A phenylalanine in a glycine-rich loop marks this site on DNA polymerase subunit III from Neisseriaceae, the target of an 84-residue helical minibinder. All structures and all shifts in binding described here come from computation, and none has been checked by experiment.

Target sequence: MKSLSVFLVALTLSACAATGTQFDSFKQPSEGQSMIYVYRPKAFIGGGVHFKVAANDTIIGRLRNGGYVEKELPPGEYDIWAQTEAKRSILVELKPNETRCVRAGVNMGMWVGRPYFETVSLNECKKGIQGLKQSS

Starting binder: QSLVEEVFGDEGLPPEERARYGQMFFEQGLISVDEFIRAMGYDPDDPESVADFFEEFAEYAREQSEEMMQFYERVRAEYMREHQ

Here is the predicted structure of the unmutated complex.
């Protein structure tokens, strides 16, 4: 019988990179709700930086190198933001039954990286999010 | 101020150029191995971040050139020397 300690060690080794479920397909929002995905392609430069992503006052998840986060939200206008040493944000409108994507990454400053965000089409998102892992 | 600060403070610096300047500064003794790790966007005080740094750096170097792989090995050797 395999030791529980082996499994526990594997679960606690995550530091900077995403280790969750690999992206399969976009989830459909519940009727009348909306869905947002924020994804971050893998990169060497800035790869050790990770940050919580929020929609207004709601935490979506912690975005790590090569990861994505997802959240079902009511329709509305959202400030999608994160903060490291500096706050970066983008305004996104979510319509009923809509799924939207935001591409994220890290711009390195002096010794610390800063998040950046840009809206992208679902077509571009589908290409960029392939192979990424759910982050938390 | 210093050239190091001007280069690494440039938020618009392309990633490959940041790596190249970091290599130059490290090889000229202008930054330590820990400062190089931090400048590439990792935490030299966090063992898990350092492990991620070397994993990502090895992959990056393999994709770039034999010269970059040799530089990776020198950085790794210096890190091991300083953090016995």
């Amino acid at each position: 019988m395999k030791s529980l300690s082996v499994f526990l060690v594997a679960l606690t080794l995550s530091a900077c990179a995403a280790t969750g479920t690999q992206f399969d397909s976009f989830k459909q929002p519940s009727e009348g709700q909306s869905m947002i995905y924020v994804y971050r392609p893998k990169a060497f430069i800035g790869g050790g930086v990770h940050f919580k992503v929020a929609a207004n006052d709601t935490i979506i998840g912690r975005l790590r190198n090569g990861g994505y986060v997802e959240k079902e939200l009511p329709p509305g206008e959202y400030d999608i933001w994160a903060q490291t040493e500096a706050k970066r944000s983008i305004l996104v409108e979510l319509k009923p039954n809509e799924t939207r994507c935001v591409r994220a990454g890290v711009n390195m400053g002096m010794w610390v990286g800063r998040p950046y965000f840009e809206t992208v089409s679902l077509n571009e998102c589908k290409k960029g999010i392939q192979g990424l892992k759910q982050s938390s | 101020q210093s050239l190091v600060e001007e280069v690494f403070g440039d938020e618009g610096l392309p990633p490959e150029e940041r790596a190249r300047y970091g290599q130059m500064f490290f090889e000229q003794g202008l930054i330590s191995v820990d400062e190089f790790i931090r400048a590439m966007g990792y935490d030299p005080d966090d063992p898990e971040s350092v492990a991620d740094f070397f994993e990502e750096f090895a992959e990056y170097a393999r994709e770039q050139s034999e010269e970059m792989m040799q530089f990776y090995e020198r950085v790794r050797a210096e890190y091991m020397r300083e953090h016995q």

What does G9V do in the binder's first helix? It is predicted to impair binding severely. Glycine only grazes target G109 and M110, and the mutant cannot be placed reliably, so perhaps branched valine fits poorly here.

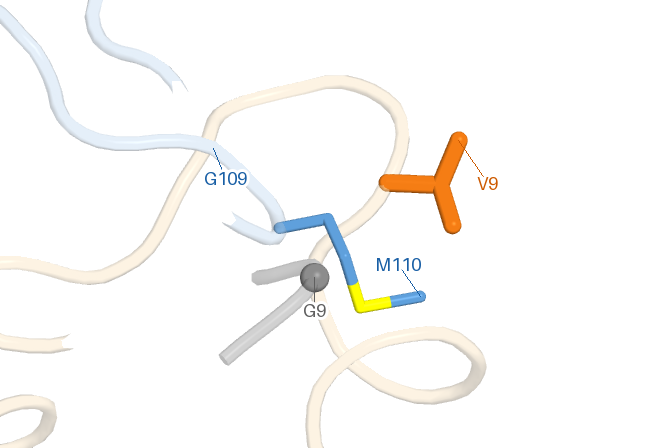
G9V is overlaid on the earlier pose near target G109 and M110, with the old side chain gray, the new orange and target residues blue. Each close-up shows one of several predicted models, with close polar atoms joined by dashes; the text counts only contacts that most of the models share.

How does Y60R fare in helix 4? The mutant greatly underperforms in silico. Tyrosine rests against target F44, whereas arginine yields no dependable model of the complex. A charged group is probably a poor replacement for a ring beside phenylalanine.

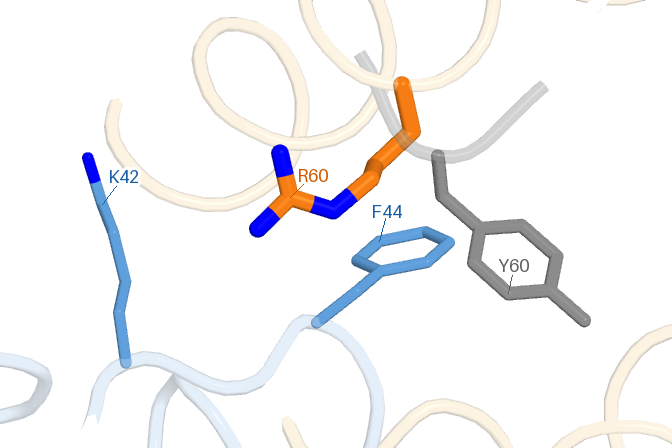
Y60R is shown with target K42 and F44.

What about E56K, a turn earlier? The predicted loss is large. Glutamate lies against target K42 and F44 and forms a salt bridge with K42. The mutant's placement is uncertain, but repulsion between the lysines is a plausible cause.

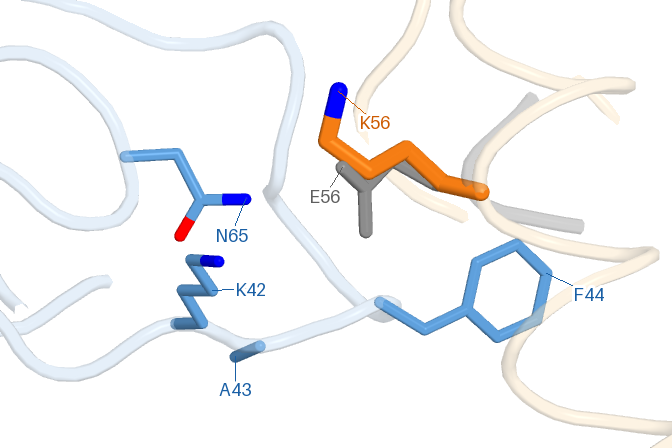
E56K appears beside target K42, A43, F44 and N65.

What happens when R18L in helix 2 accompanies Y60F? The pair is predicted to impair binding. Leucine still touches target M108 but cannot make arginine's hydrogen bonds to the G109 and M110 backbone, and binder F8 loses its backbone bond to M110. Since F60 stays against target F44, position 18 is the likelier cause, though neither substitution is isolated.

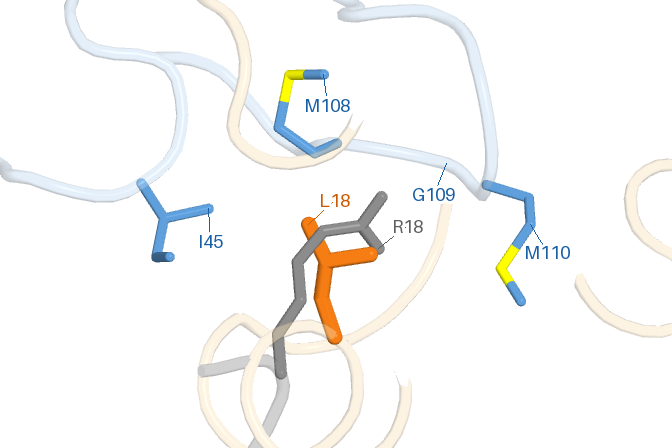
R18L is drawn with target I45, M108, G109 and M110.

How do E11L, in the first loop, and R38M, in helix 3, fare together? They outperform the baseline in silico, and both are kept. Leucine gives up salt bridges to target R88 and R114 and finds no lasting contact. Methionine, like arginine before it, lies against target W111 and may suit the indole ring better, but this mutant cannot assign the credit.

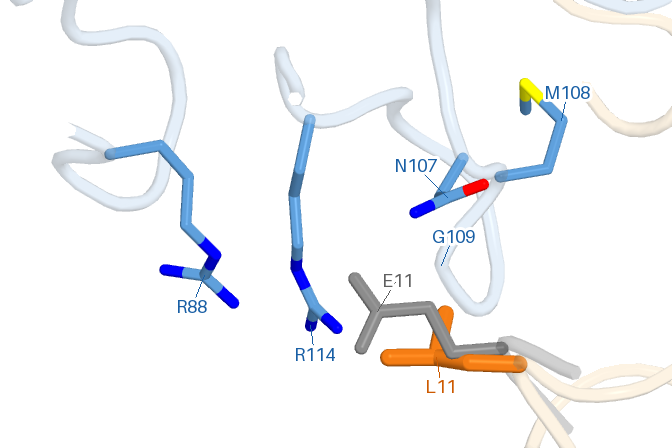
E11L is shown near target R88, N107 and R114.

What follows from A19L in helix 2? It brings a predicted gain and joins the baseline. Alanine scarcely reaches target I45, while leucine meets both F44 and I45. The longer side chain probably covers this hydrophobic patch better, even though binder M40 loses contact with I45.

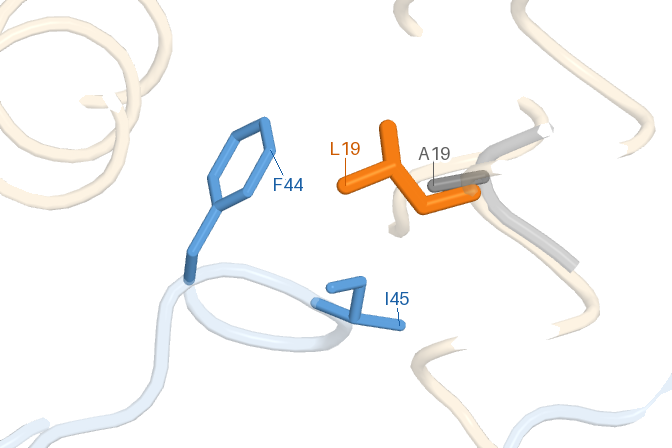
A19L appears with target F44 and I45.

What do Y42S, in the loop before helix 4, and D52W, within that helix, do? Predicted binding is sharply impaired. Tyrosine hydrogen-bonds to the target's F44 backbone and lies along F44, G47 and G48, whereas serine merely brushes G48. Tryptophan reaches target C16, G47 and G48 but lacks aspartate's bond to the C16 backbone. Its bulk apparently cannot replace what is lost.

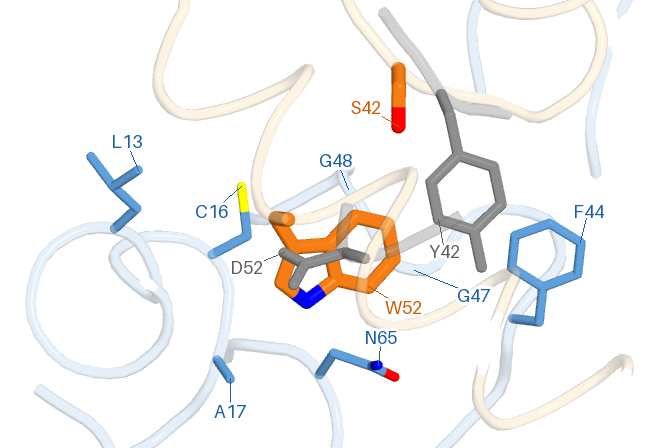
D52W and Y42S are shown with target C16, F44, G47 and G48.

And reversing a charge with R18E? The result is a large predicted loss. Glutamate touches target I45, M108 and M110, but the hydrogen bonds to G109 and M110 vanish, and binder F8 leaves target W111. This stretch of backbone probably needs a hydrogen-bond donor.

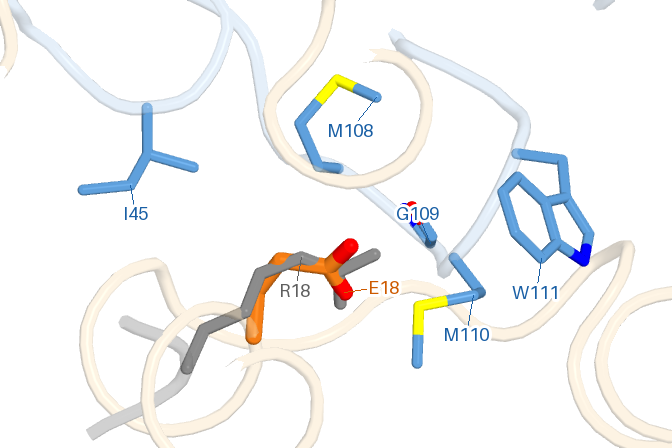
R18E is drawn beside target I45 and M108 through W111.

What does the reversion L11E do? Predicted binding is essentially unchanged, so leucine stays. Packing against target G109 and R114 is exchanged for a salt bridge with R114. This even trade suggests that R38M supplied the earlier gain.

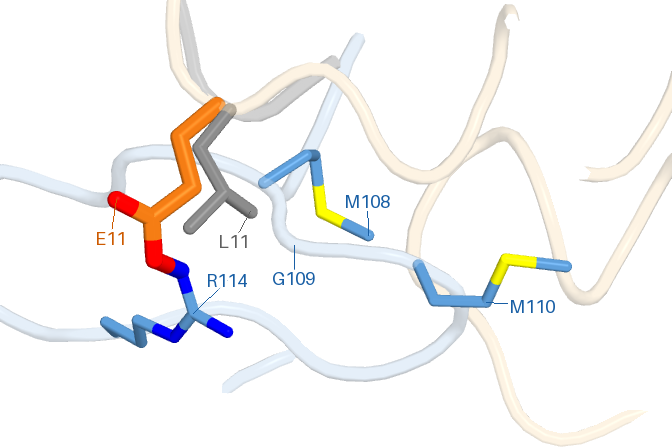
L11E appears near target G109, M110 and R114.

Does E48D in helix 4 matter? The mutant is about level with the baseline in silico and is not adopted. Glutamate only skims target S14 and A15, so the shorter aspartate, with no persistent contact, seems to give up little.

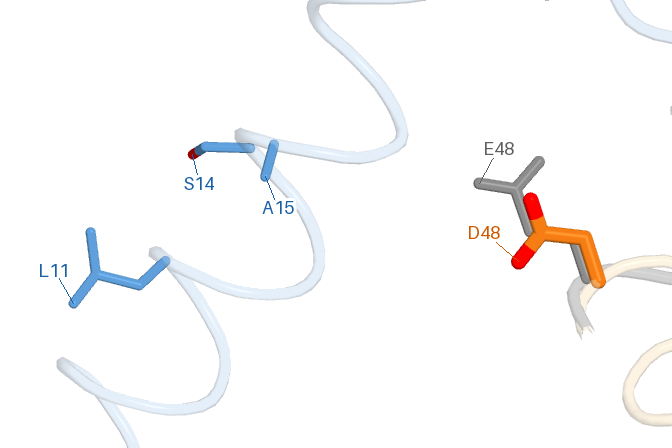
E48D is shown with target L11, S14 and A15.

How does L11E fare alongside S49V and E56F in helix 4? The combination is predicted to improve binding and becomes the baseline. E11 again pairs with target R114, and valine settles against C16, which serine hardly reached. F56 gives up the salt bridge to target K42, keeps F44 and adds C16, A17 and N65. Because L11E alone was neutral, the gain probably comes from the new nonpolar packing at 49, 56 or both.

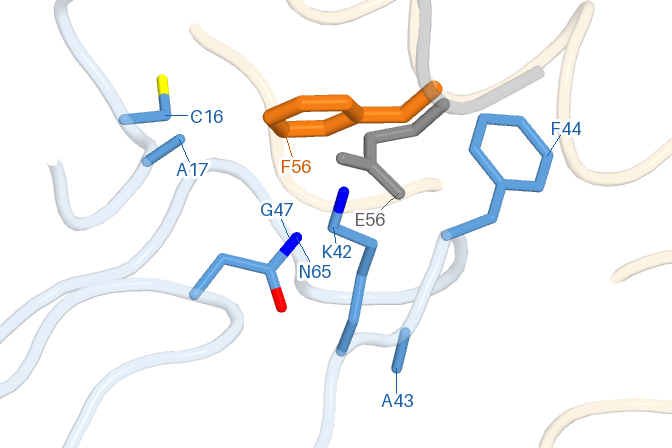
E56F is drawn among target C16, A17, K42, F44 and N65.

What comes of L19Q, D52M and F53V? This mutant underperforms badly in silico, with no trustworthy placement. In the baseline, L19 touches target I45, D52 bonds to the A15 and C16 backbone, and F53 meets F44. Adding polarity at 19, removing the carboxylate at 52 or removing the ring at 53 could each contribute.

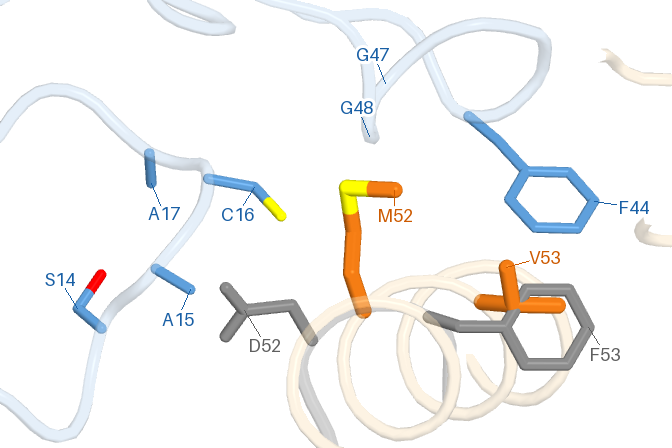
D52M and F53V are overlaid on the earlier pose near target A15, C16 and F44.

What about F8I, E35D and F56M? A large loss is predicted. In helix 1, F8 lies against target M110 and W111, while isoleucine only grazes G109 and M110. In helix 3, D35 drops a faint contact with W111. M56 keeps target F44 but trades C16, A17 and N65 for K42 and A43. The lost aromatic rings are the likeliest explanation.

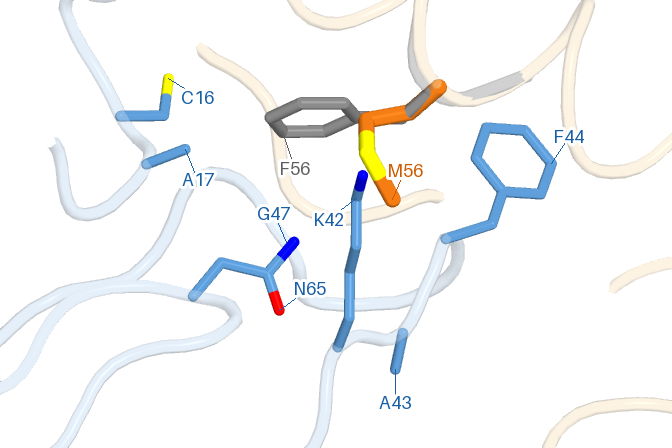
F56M appears with target C16, A17, K42, A43, F44 and N65.

And if F56M is paired with F8S? The mutant falls far below the baseline in silico. Serine makes no stable contact, M56 again lies along target K42 to F44, and the binder shifts. Binder M38 leaves target W111 and R18 loses its bond to M110, suggesting that the F8 ring helps seat its neighbors.

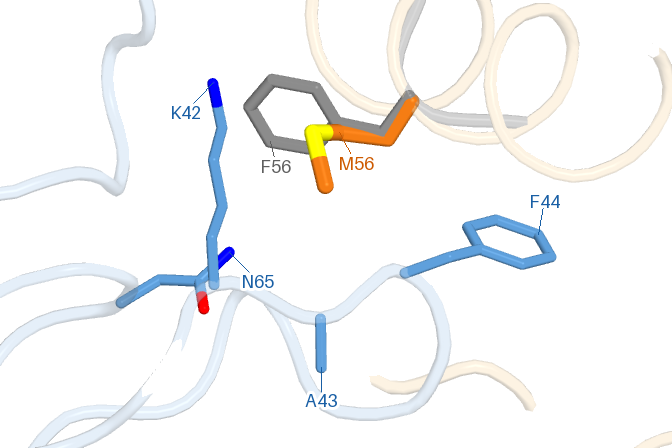
F56M is shown near target K42, A43, F44 and N65, with the old binder overlaid on the new pose.

What do R18D, L19T and M38Q do together? They are predicted to impair binding greatly. Hydrogen bonds to target G109 and M110 disappear, and packing on M108, I45 and W111 fades or is lost as the binder moves. These polar replacements appear ill suited to the hydrophobic surface, though their effects cannot be separated.

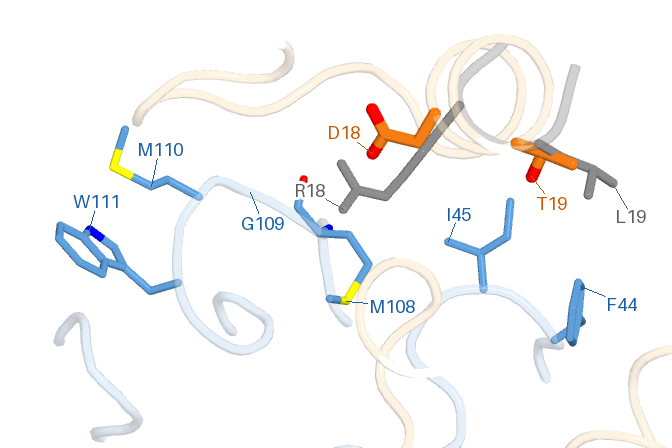
R18D and L19T are drawn with target F44, I45 and M108 through W111.

How does R18K fare? It gives a large predicted loss. Lysine retains the contact with target M108 and the bonds to G109 and M110, so local contacts do not explain the result. Elsewhere, binder F8, E11 and F56 lose their links to target W111, R114 and A17, respectively, hinting that arginine's shape helps align the interface.

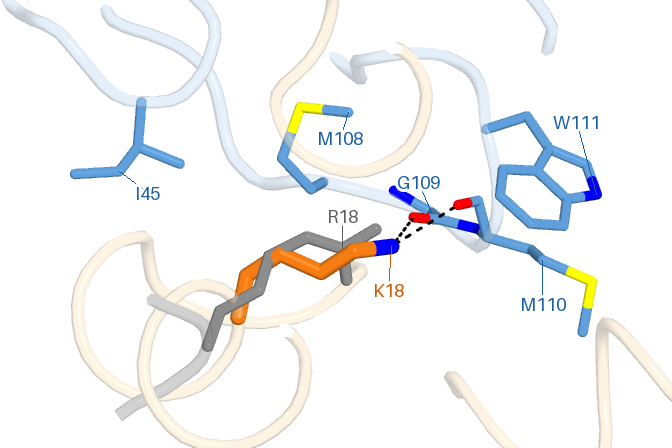
R18K appears beside target I45 and M108 through W111.

What happens with G41N, in the loop after helix 3, plus Y60Q? The pair strongly underperforms in silico. Glycine's backbone bond to target G48 gives way to asparagine contacts with M108 and G109, while binder F8 and A39 leave target W111. Q60 still touches target F44. A distorted loop, the missing ring or both may be responsible.

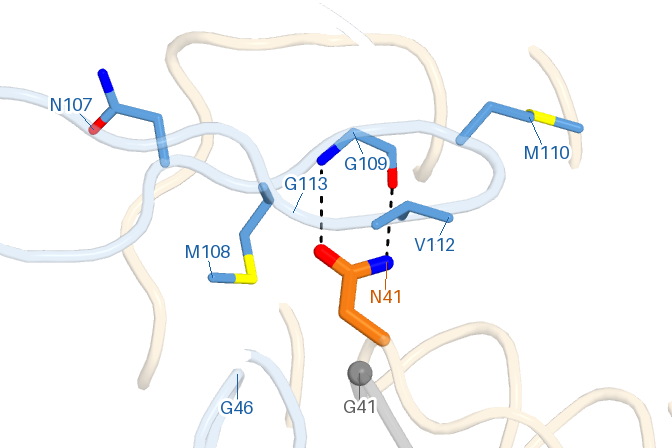
G41N is shown near target G46, M108 and G109.

What results from G9E, P14D and F56N? They are predicted to impair binding. E9 leans on target M110, and loop position 14 makes no regular contact before or after. N56 keeps target F44 but loses C16, A17 and N65, a plausible though unisolated cause.

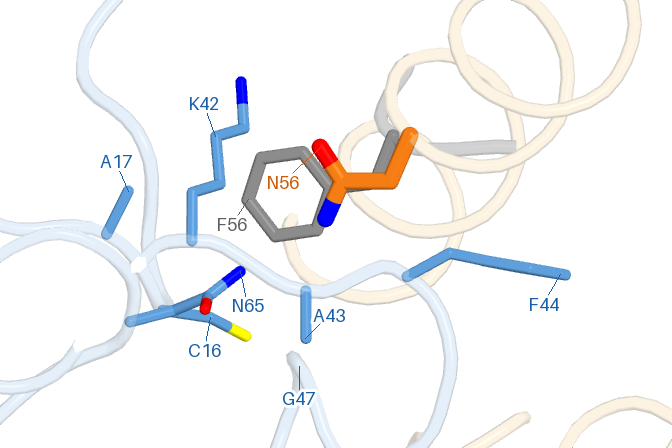
F56N is drawn with target C16, A17, F44 and N65.

The best design overall carries A19L, R38M, S49V and E56F, with position 11 back at glutamate. It far outperforms the starting binder in silico, and its interface is modelled with confidence.

Final binder: QSLVEEVFGDEGLPPEERLRYGQMFFEQGLISVDEFIMAMGYDPDDPEVVADFFEFFAEYAREQSEEMMQFYERVRAEYMREHQ

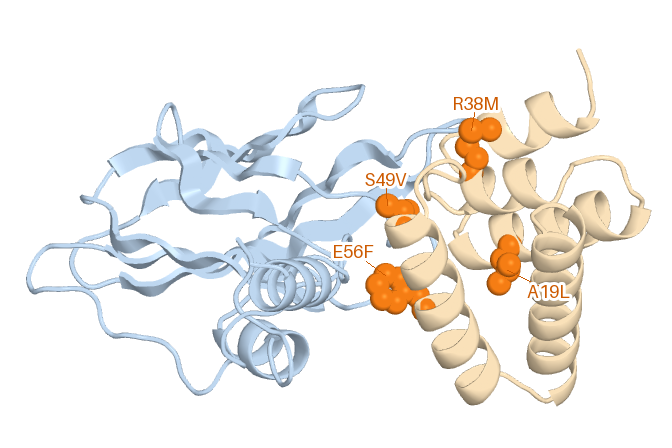
The final complex shows the target in pale blue and the binder in pale orange, with side chains that differ from the start as orange spheres.

The predictions favor a binder that covers the target's hydrophobic patches at F44 and I45 and at M110 and W111. Around the first, they favor aromatic binder residues at 53, 56, 57 and 60 and leucine at 19, with V49 and F56 extending the cover to target C16. Around the second, they favor phenylalanine at 8 and methionine at 38.

Hydrogen bonds to the target backbone complete the modelled fit, through binder R18, G41, Y42 and D52, and even lysine does not stand in for R18. Positions 11 and 48 tolerate the substitutions tried. The predictions argue against positive charge at 56 or 60, valine at 9, and combinations that replace interface rings with smaller or more polar side chains.